Designing a nanobody against a Shewanella DEAD/DEAH box helicase

This site on a DEAD/DEAH box helicase from Shewanella poses a mixed chemical problem. Hydrophobic side chains and glycine-containing loops lie beside a stretch rich in lysine and arginine, so one binder must accommodate oily surface, charge and exposed backbone. All structures and effects on binding described here come from a prediction model, not from experiments.

Target sequence: MQLRKWQSECVNRTLKHFNTQHRHFLCLATPGAGKTIMAAEVAAQLLEEGLIDFVLCFSPSINISQGIKSAFSKRLDCRFDGVIGAIGCSYTYQSMLSFNEDFWQLLKRNRVLVVFDEIHHCSGSSLDDANAWGEEILLNIQNQAEYTLALTVIRTANTGHATKQHSLVRSFLD

Starting nanobody: QVQLVESGGGLVQVGGSLRLSCVVSGSKYNINNVGWYRQAPGKRREMVADIIKAEDIEYAGSVKGRFTISRDNAKKTSYLQMNNVKPEDTGVYYCRLVIGYDYWGQGTQVTVSS

A model of the two together, with the target as the first chain:
Amino acid sequence: MQLRKWQSECVNRTLKHFNTQHRHFLCLATPGAGKTIMAAEVAAQLLEEGLIDFVLCFSPSINISQGIKSAFSKRLDCRFDGVIGAIGCSYTYQSMLSFNEDFWQLLKRNRVLVVFDEIHHCSGSSLDDANAWGEEILLNIQNQAEYTLALTVIRTANTGHATKQHSLVRSFLD
Amino acid sequence: QVQLVESGGGLVQVGGSLRLSCVVSGSKYNINNVGWYRQAPGKRREMVADIIKAEDIEYAGSVKGRFTISRDNAKKTSYLQMNNVKPEDTGVYYCRLVIGYDYWGQGTQVTVSS
């Protein structure tokens, strides 16, 4: 798999950030395809260096989640479906409302990279519609993960629009 | 397909030593978070030794100082070294891996004779 220059730069910045004892990184991706490939490369390097044990990805839709599963399975050369032998799993944000004790034990017992795909709240994104419980679940996941990588699209809208999803995004801004 | 197979059980005299092994097969990457549990007759399964987030080791109070968990990543094997065994250590010993779901081996019997 060959990376474009912007993908390689983002991978290097993310890994450098994690090496300086910072656990959370926000990547502002350029519009278009390729952010999933960049995230998979971060996961691959962390696994190869023995810095994480498992990878979880979250995204807003089933179609995006299936694409993530395929890209990560290909890059990691492992199953990404959450069963025995898998190195990770791809969920939608909606599915997190059904997580049971087994999921939380996974985070508690393993060093997990969590990728939050399309975490941004551009023009009323799904996080604008999330109730307080959804945001609390995401913050709990972030706090228990070994590393988190949030992916969002660069936006030109610069309004003073303060919303509840702002608090989750702010948790990645140091 | 990850499989967990325990071995090394058997009969051991009080005060003696035994080493249990758990071989994990079917994983491309290192498996660092294998734990050991046991079940005595008529009792619930209990944690014996565990490795959390690759480096944090926790032991049941009843085995601290006597049992040691370790691993060999090249062999994909977890070990439980049991020293100074007591009659209450008798039971079926299981290795456990938590990745997505709880995965258990079939167990190996340890019998401590007086």

Numbering is sequential along each chain, rather than by an antibody scheme. Each mutant is made from and compared with the working design, the best so far.

We begin with K53E in CDR2 and R96W in CDR3. Binder Lys53 lies against target Lys108 through Arg111 and hydrogen-bonds to the backbone of Arg109 and Gln144, while binder Arg96 sits near the like charge of target Arg109. The mutant ranks far lower and is dropped. It has no reliable bound position, and the pair cannot tell us which swap is responsible.

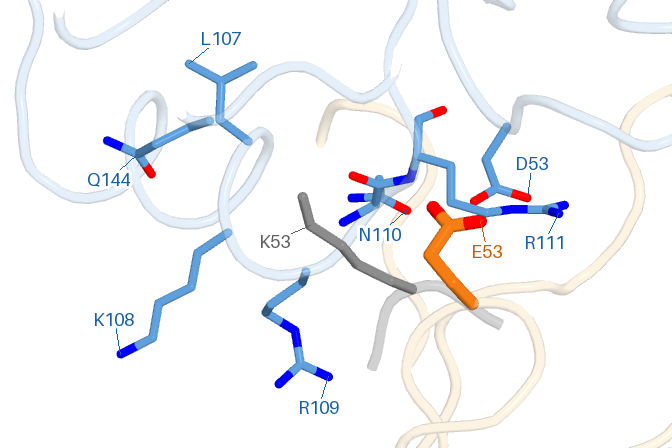
K53E is overlaid on the earlier pose near target Lys108 to Arg111 and Gln144, with the old side chain gray, the new one orange and the target blue. Each close-up shows one of several predicted models, with close polar atoms joined by dashes; the text counts only contacts that most of the models share.

Next, K53E alone reverses the charge facing that basic stretch. It is a far poorer predicted binder, again with uncertain placement. Glutamate might seem suited to basic neighbours, but it cannot donate hydrogen bonds to backbone carbonyls as lysine probably does. Lysine stays.

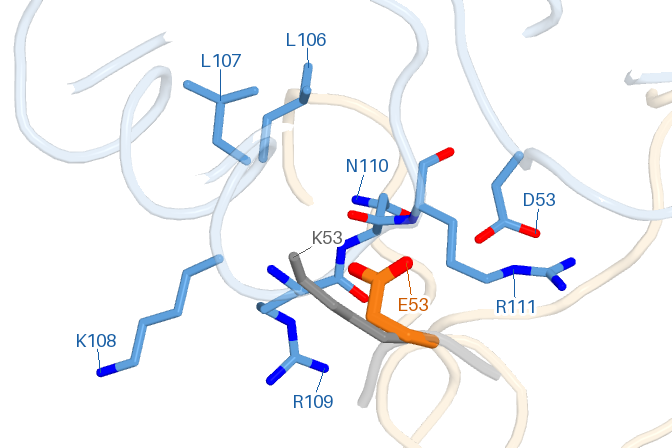
K53E is overlaid on the earlier pose beside target Asp53 and Leu106 to Arg111.

Y103M replaces a CDR3 tyrosine that rests on target Ile84. The mutant ranks higher and becomes the working design. Methionine touches both Ile84 and Gly85 of the target, suggesting that a flexible chain follows this loop better than a rigid ring.

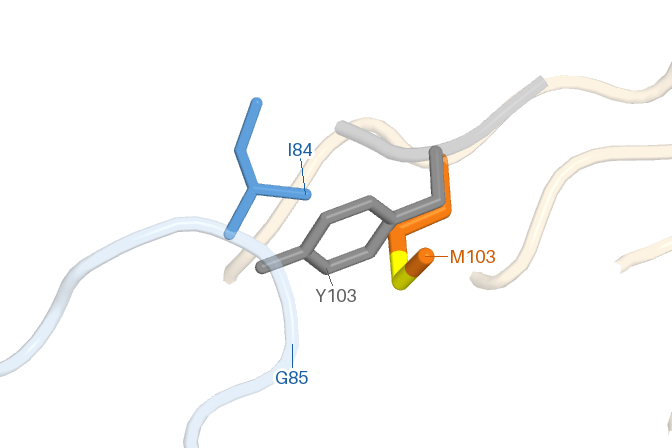
Y103M is shown at target Ile84 and Gly85, with the old binder overlaid on the new pose.

D50N and I52V alter two CDR2 residues that meet target Arg109, through a salt bridge and packing respectively. Predicted binding is about the same, and neither swap is kept. Valine still touches the arginine while asparagine only grazes it, so the salt bridge may contribute little, unless the swaps offset each other.

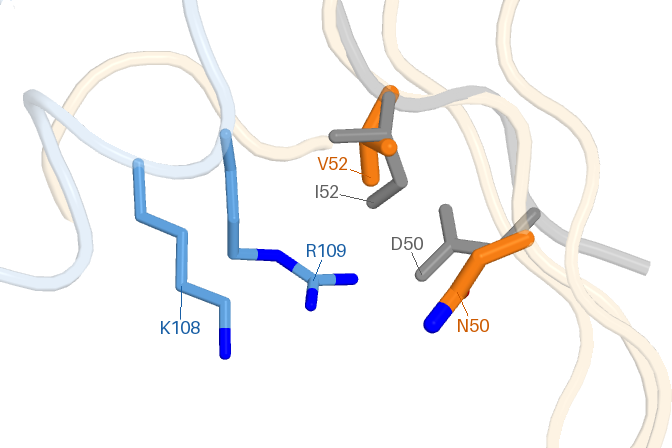
D50N and I52V appear beside target Lys108 and Arg109.

G100M adds a side chain where a CDR3 glycine scarcely reaches target Leu106. The swap is predicted to strengthen binding and is carried forward. Methionine lies against target Phe54, Gly82 and Leu106, probably burying hydrophobic surface that glycine leaves uncovered.

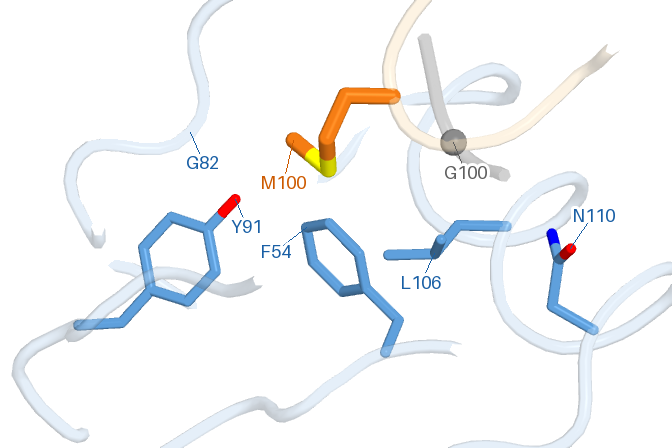
G100M is shown among target Phe54, Gly82, Tyr91 and Leu106.

Y101S removes a CDR3 ring that contacts target Val83 and Ile84. The ranking hardly moves, and the working design stands. Serine only brushes Ile84, so the ring's packing seems dispensable.

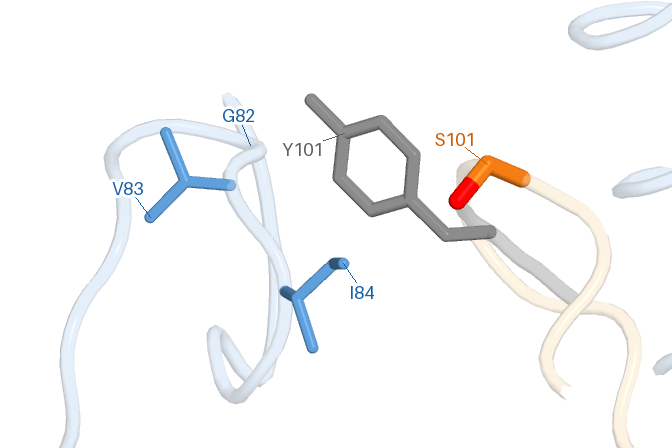
Y101S appears beside target Gly82, Val83 and Ile84.

M100E puts a carboxylate where methionine meets target Phe54, Gly82 and Leu106. This mutant is predicted to bind far worse, so methionine stays. Glutamate keeps the Gly82 contact and hydrogen-bonds to target Tyr91, but loses both hydrophobic partners. A hydrogen bond probably cannot repay the cost of stripping water from a charge here.

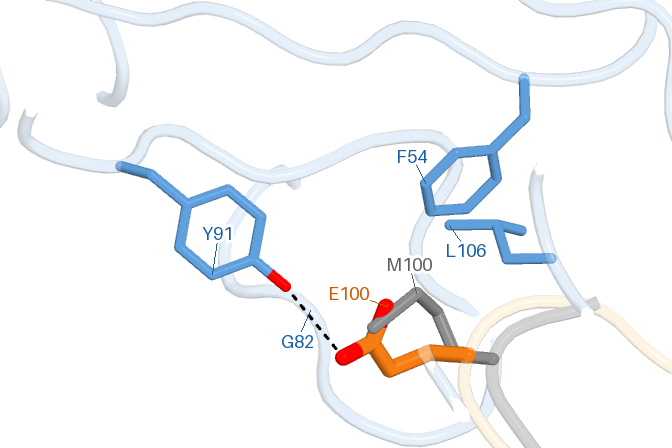
M100E is shown with target Phe54, Gly82, Tyr91 and Leu106.

V98Y enlarges a CDR3 valine that touches target Arg109 and hydrogen-bonds through its backbone to Asn110. The mutant ranks about level and is set aside. Tyrosine keeps those contacts, reaches target Gln105 and bonds to the backbone of Asp102. Added contacts need not bring a gain, perhaps because they replace equally good ones with water.

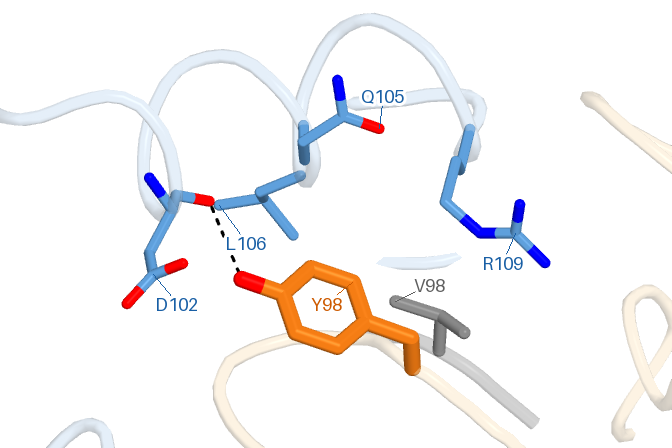
V98Y appears with target Asp102, Gln105, Leu106 and Arg109.

In CDR1, Y29W comes with N32P. In the working design, the tyrosine contacts target Phe54 and Gly85 through Ile87, while the asparagine skims target Gly50, Asp53 and Arg111. The pair is predicted to weaken binding and is dropped. Tryptophan lies toward target Leu47, Glu48, Leu76 and Cys78 while still touching Ile87, and proline rests on Asp53. Either the larger ring or the stiffer backbone could be at fault.

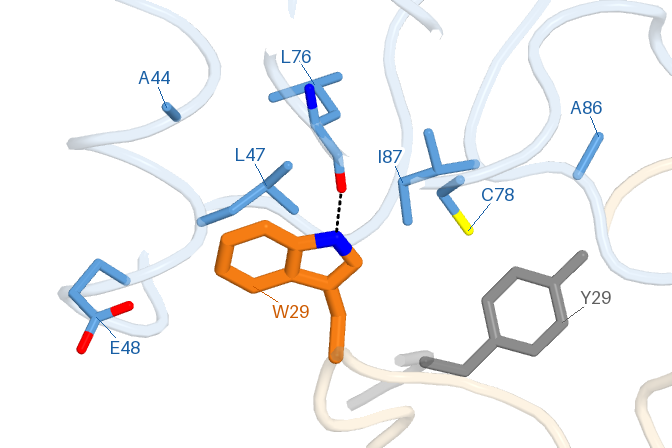
Y29W is shown among target Leu47, Glu48, Leu76, Cys78 and Ile87.

I99F places a ring where a CDR3 isoleucine meets target Phe54. The result is a poorer predicted binder, and it is not kept. Phenylalanine finds no partner beyond Phe54, so its bulk may simply crowd the loop.

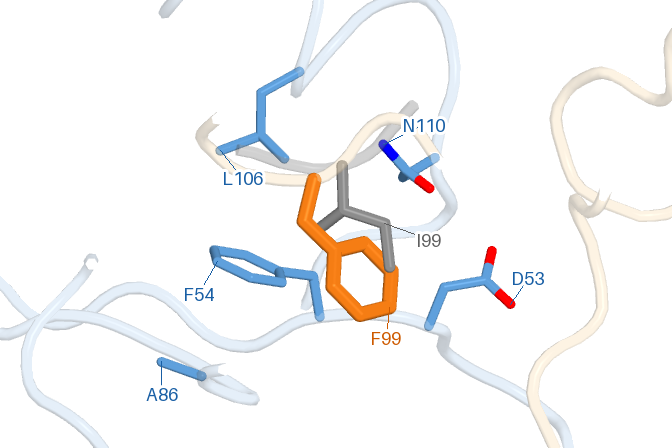
I99F appears near target Phe54, Ala86, Leu106 and Asn110.

K53H replaces the binder lysine, which now hydrogen-bonds to the backbone of target Leu107, Arg109 and Gln144. The mutant ranks far lower and is discarded. Histidine bonds to the target backbone from Leu107 through Asn110 but loses Gln144 and Arg111. As with glutamate, the likely deficit is lysine's long reach and positive tip.

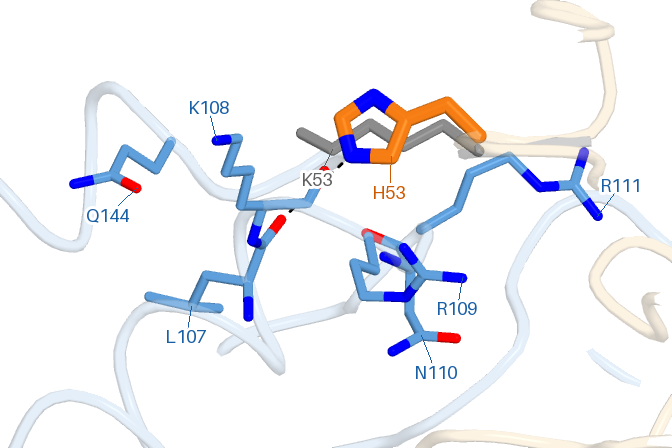
K53H is shown with target Leu107 to Arg111 and Gln144.

K28Y and I52Q change a CDR1 lysine salt-bridged to target Asp77 and the isoleucine resting on target Arg109. Together they are predicted to weaken binding greatly, and neither is kept. Tyrosine contacts target Leu47, Glu48, Arg75 and Leu76, while glutamine stays on Arg109. The lost charge pair may matter, but neither swap is tested alone.

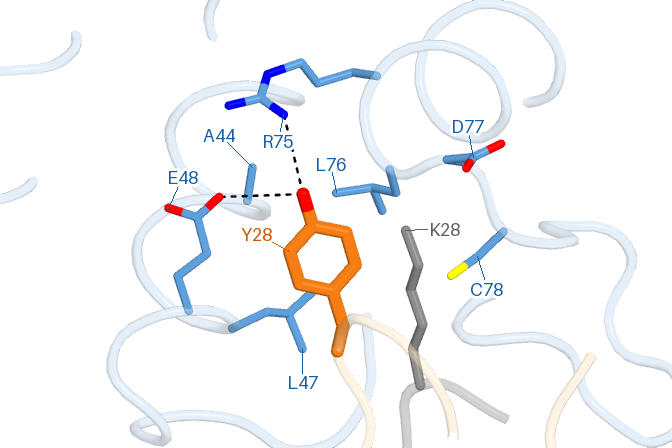
K28Y appears beside target Leu47, Glu48 and Arg75 to Cys78.

A54Y enlarges a CDR2 alanine that sits against target Arg111. It is a far poorer predicted binder, so alanine remains. Tyrosine still touches Arg111, but binder Ile52 and Lys53 lose their packing with target Arg109 and Arg111 respectively, suggesting that the ring displaces its neighbours.

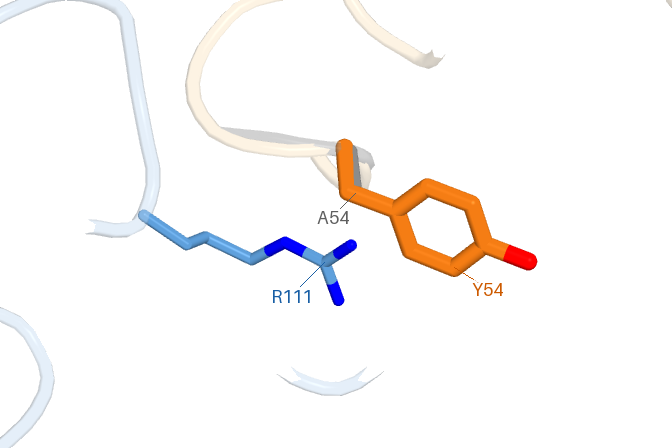
A54Y is shown against target Arg111.

A54W puts tryptophan in place of that same alanine beside target Arg111. The mutant ranks far lower and is dropped. The model cannot place it with confidence, which is consistent with there being little room here.

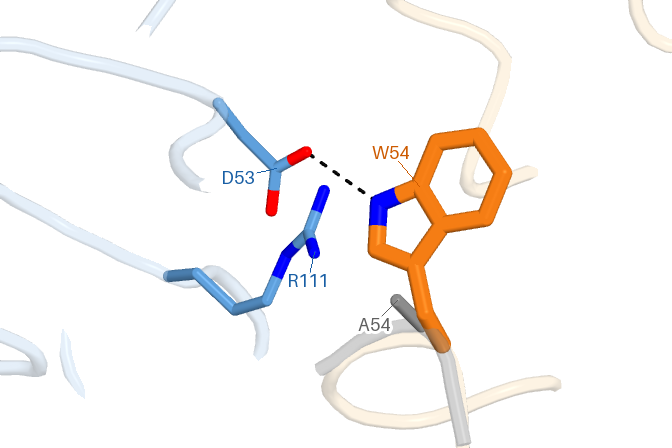
A54W appears with target Asp53 and Arg111.

R96S removes the binder's positive charge near target Arg109. The mutant is predicted to bind worse, and arginine stays. Serine makes no consistent target contact. Relieving repulsion ought to help, so the local contacts do not explain this result.

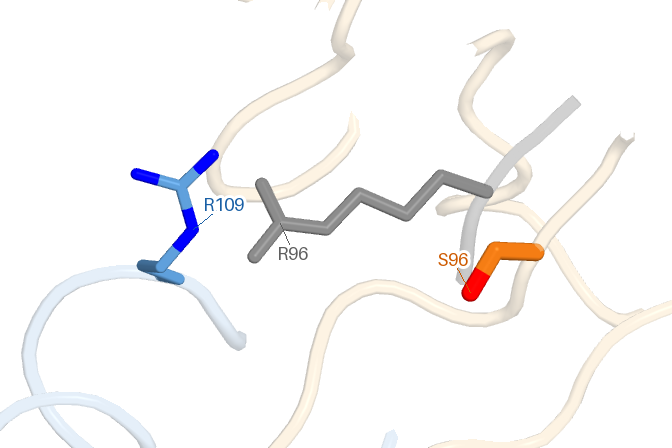
R96S is shown near target Arg109.

I99G and Y101D flank binder Met100, replacing the isoleucine on target Phe54 and the tyrosine on target Val83 and Ile84. This mutant is a better predicted binder, and both swaps join the working design. Glycine hardly touches the target and aspartate rests on Ile84, while Met100 gains target Leu56 and Ala86. A more flexible loop may seat the methionine deeper, though neither swap can take the credit alone.

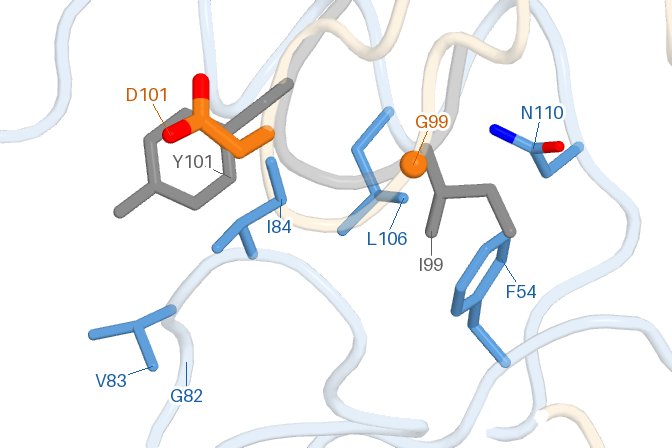
I99G and Y101D appear with target Phe54, Gly82 to Ile84 and Leu106.

Y29H and M100G alter two loops at once. The tyrosine now lies on target Leu47, Cys78 and Ile87, and the methionine occupies the patch around target Phe54 and Leu106. The mutant is predicted to bind far worse and is discarded. No dependable pose emerges. Lost hydrophobic packing is a likely cause, although each swap's share is unknown.

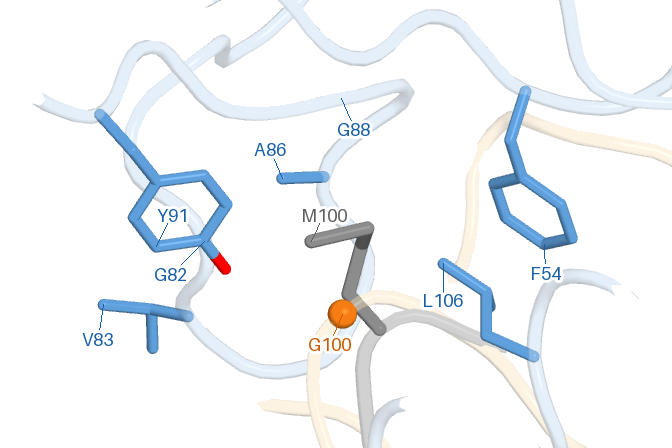
M100G is shown among target Phe54, Gly82, Ala86, Gly88 and Leu106.

The best design overall carries I99G, G100M, Y101D and Y103M, all in CDR3. It ranks far higher than the start, and its interface is predicted with confidence.

Final nanobody: QVQLVESGGGLVQVGGSLRLSCVVSGSKYNINNVGWYRQAPGKRREMVADIIKAEDIEYAGSVKGRFTISRDNAKKTSYLQMNNVKPEDTGVYYCRLVGMDDMWGQGTQVTVSS

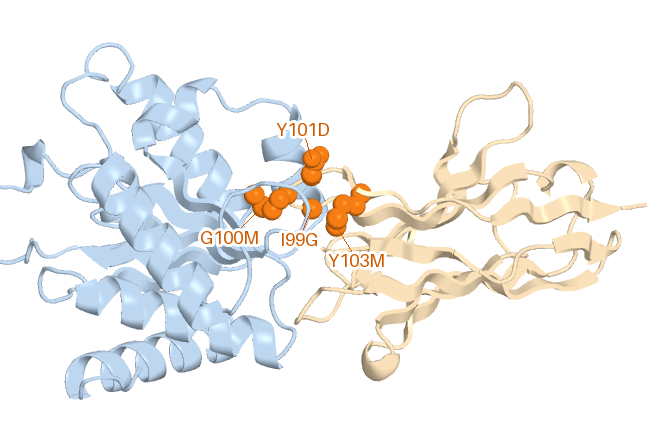
The final complex shows the target in pale blue and the binder in pale orange, with side chains that differ from the start as orange spheres.

The predictions favor a flexible hydrophobic side chain at binder position 100, where methionine reaches target Phe54, Leu56 and Leu106, and another methionine at 103 against target Ile84. They favor glycine at 99 together with aspartate at 101. In CDR2 they favor Lys53, bonding to the target backbone, beside a small Ala54. The binder also retains Tyr29 on target Leu47, Cys78 and Ile87, Lys28 by the backbone of target Leu76, and Asn32 and Asn33 bonded to target Asp53, although their separate contributions are untested.

On the binder, the predictions argue against glutamate at 100, glutamate or histidine at 53, aromatic bulk at 54 or 99, and serine in place of Arg96. A basic target surface does not automatically call for acidic side chains, because what suits each position depends on the atoms it can actually reach.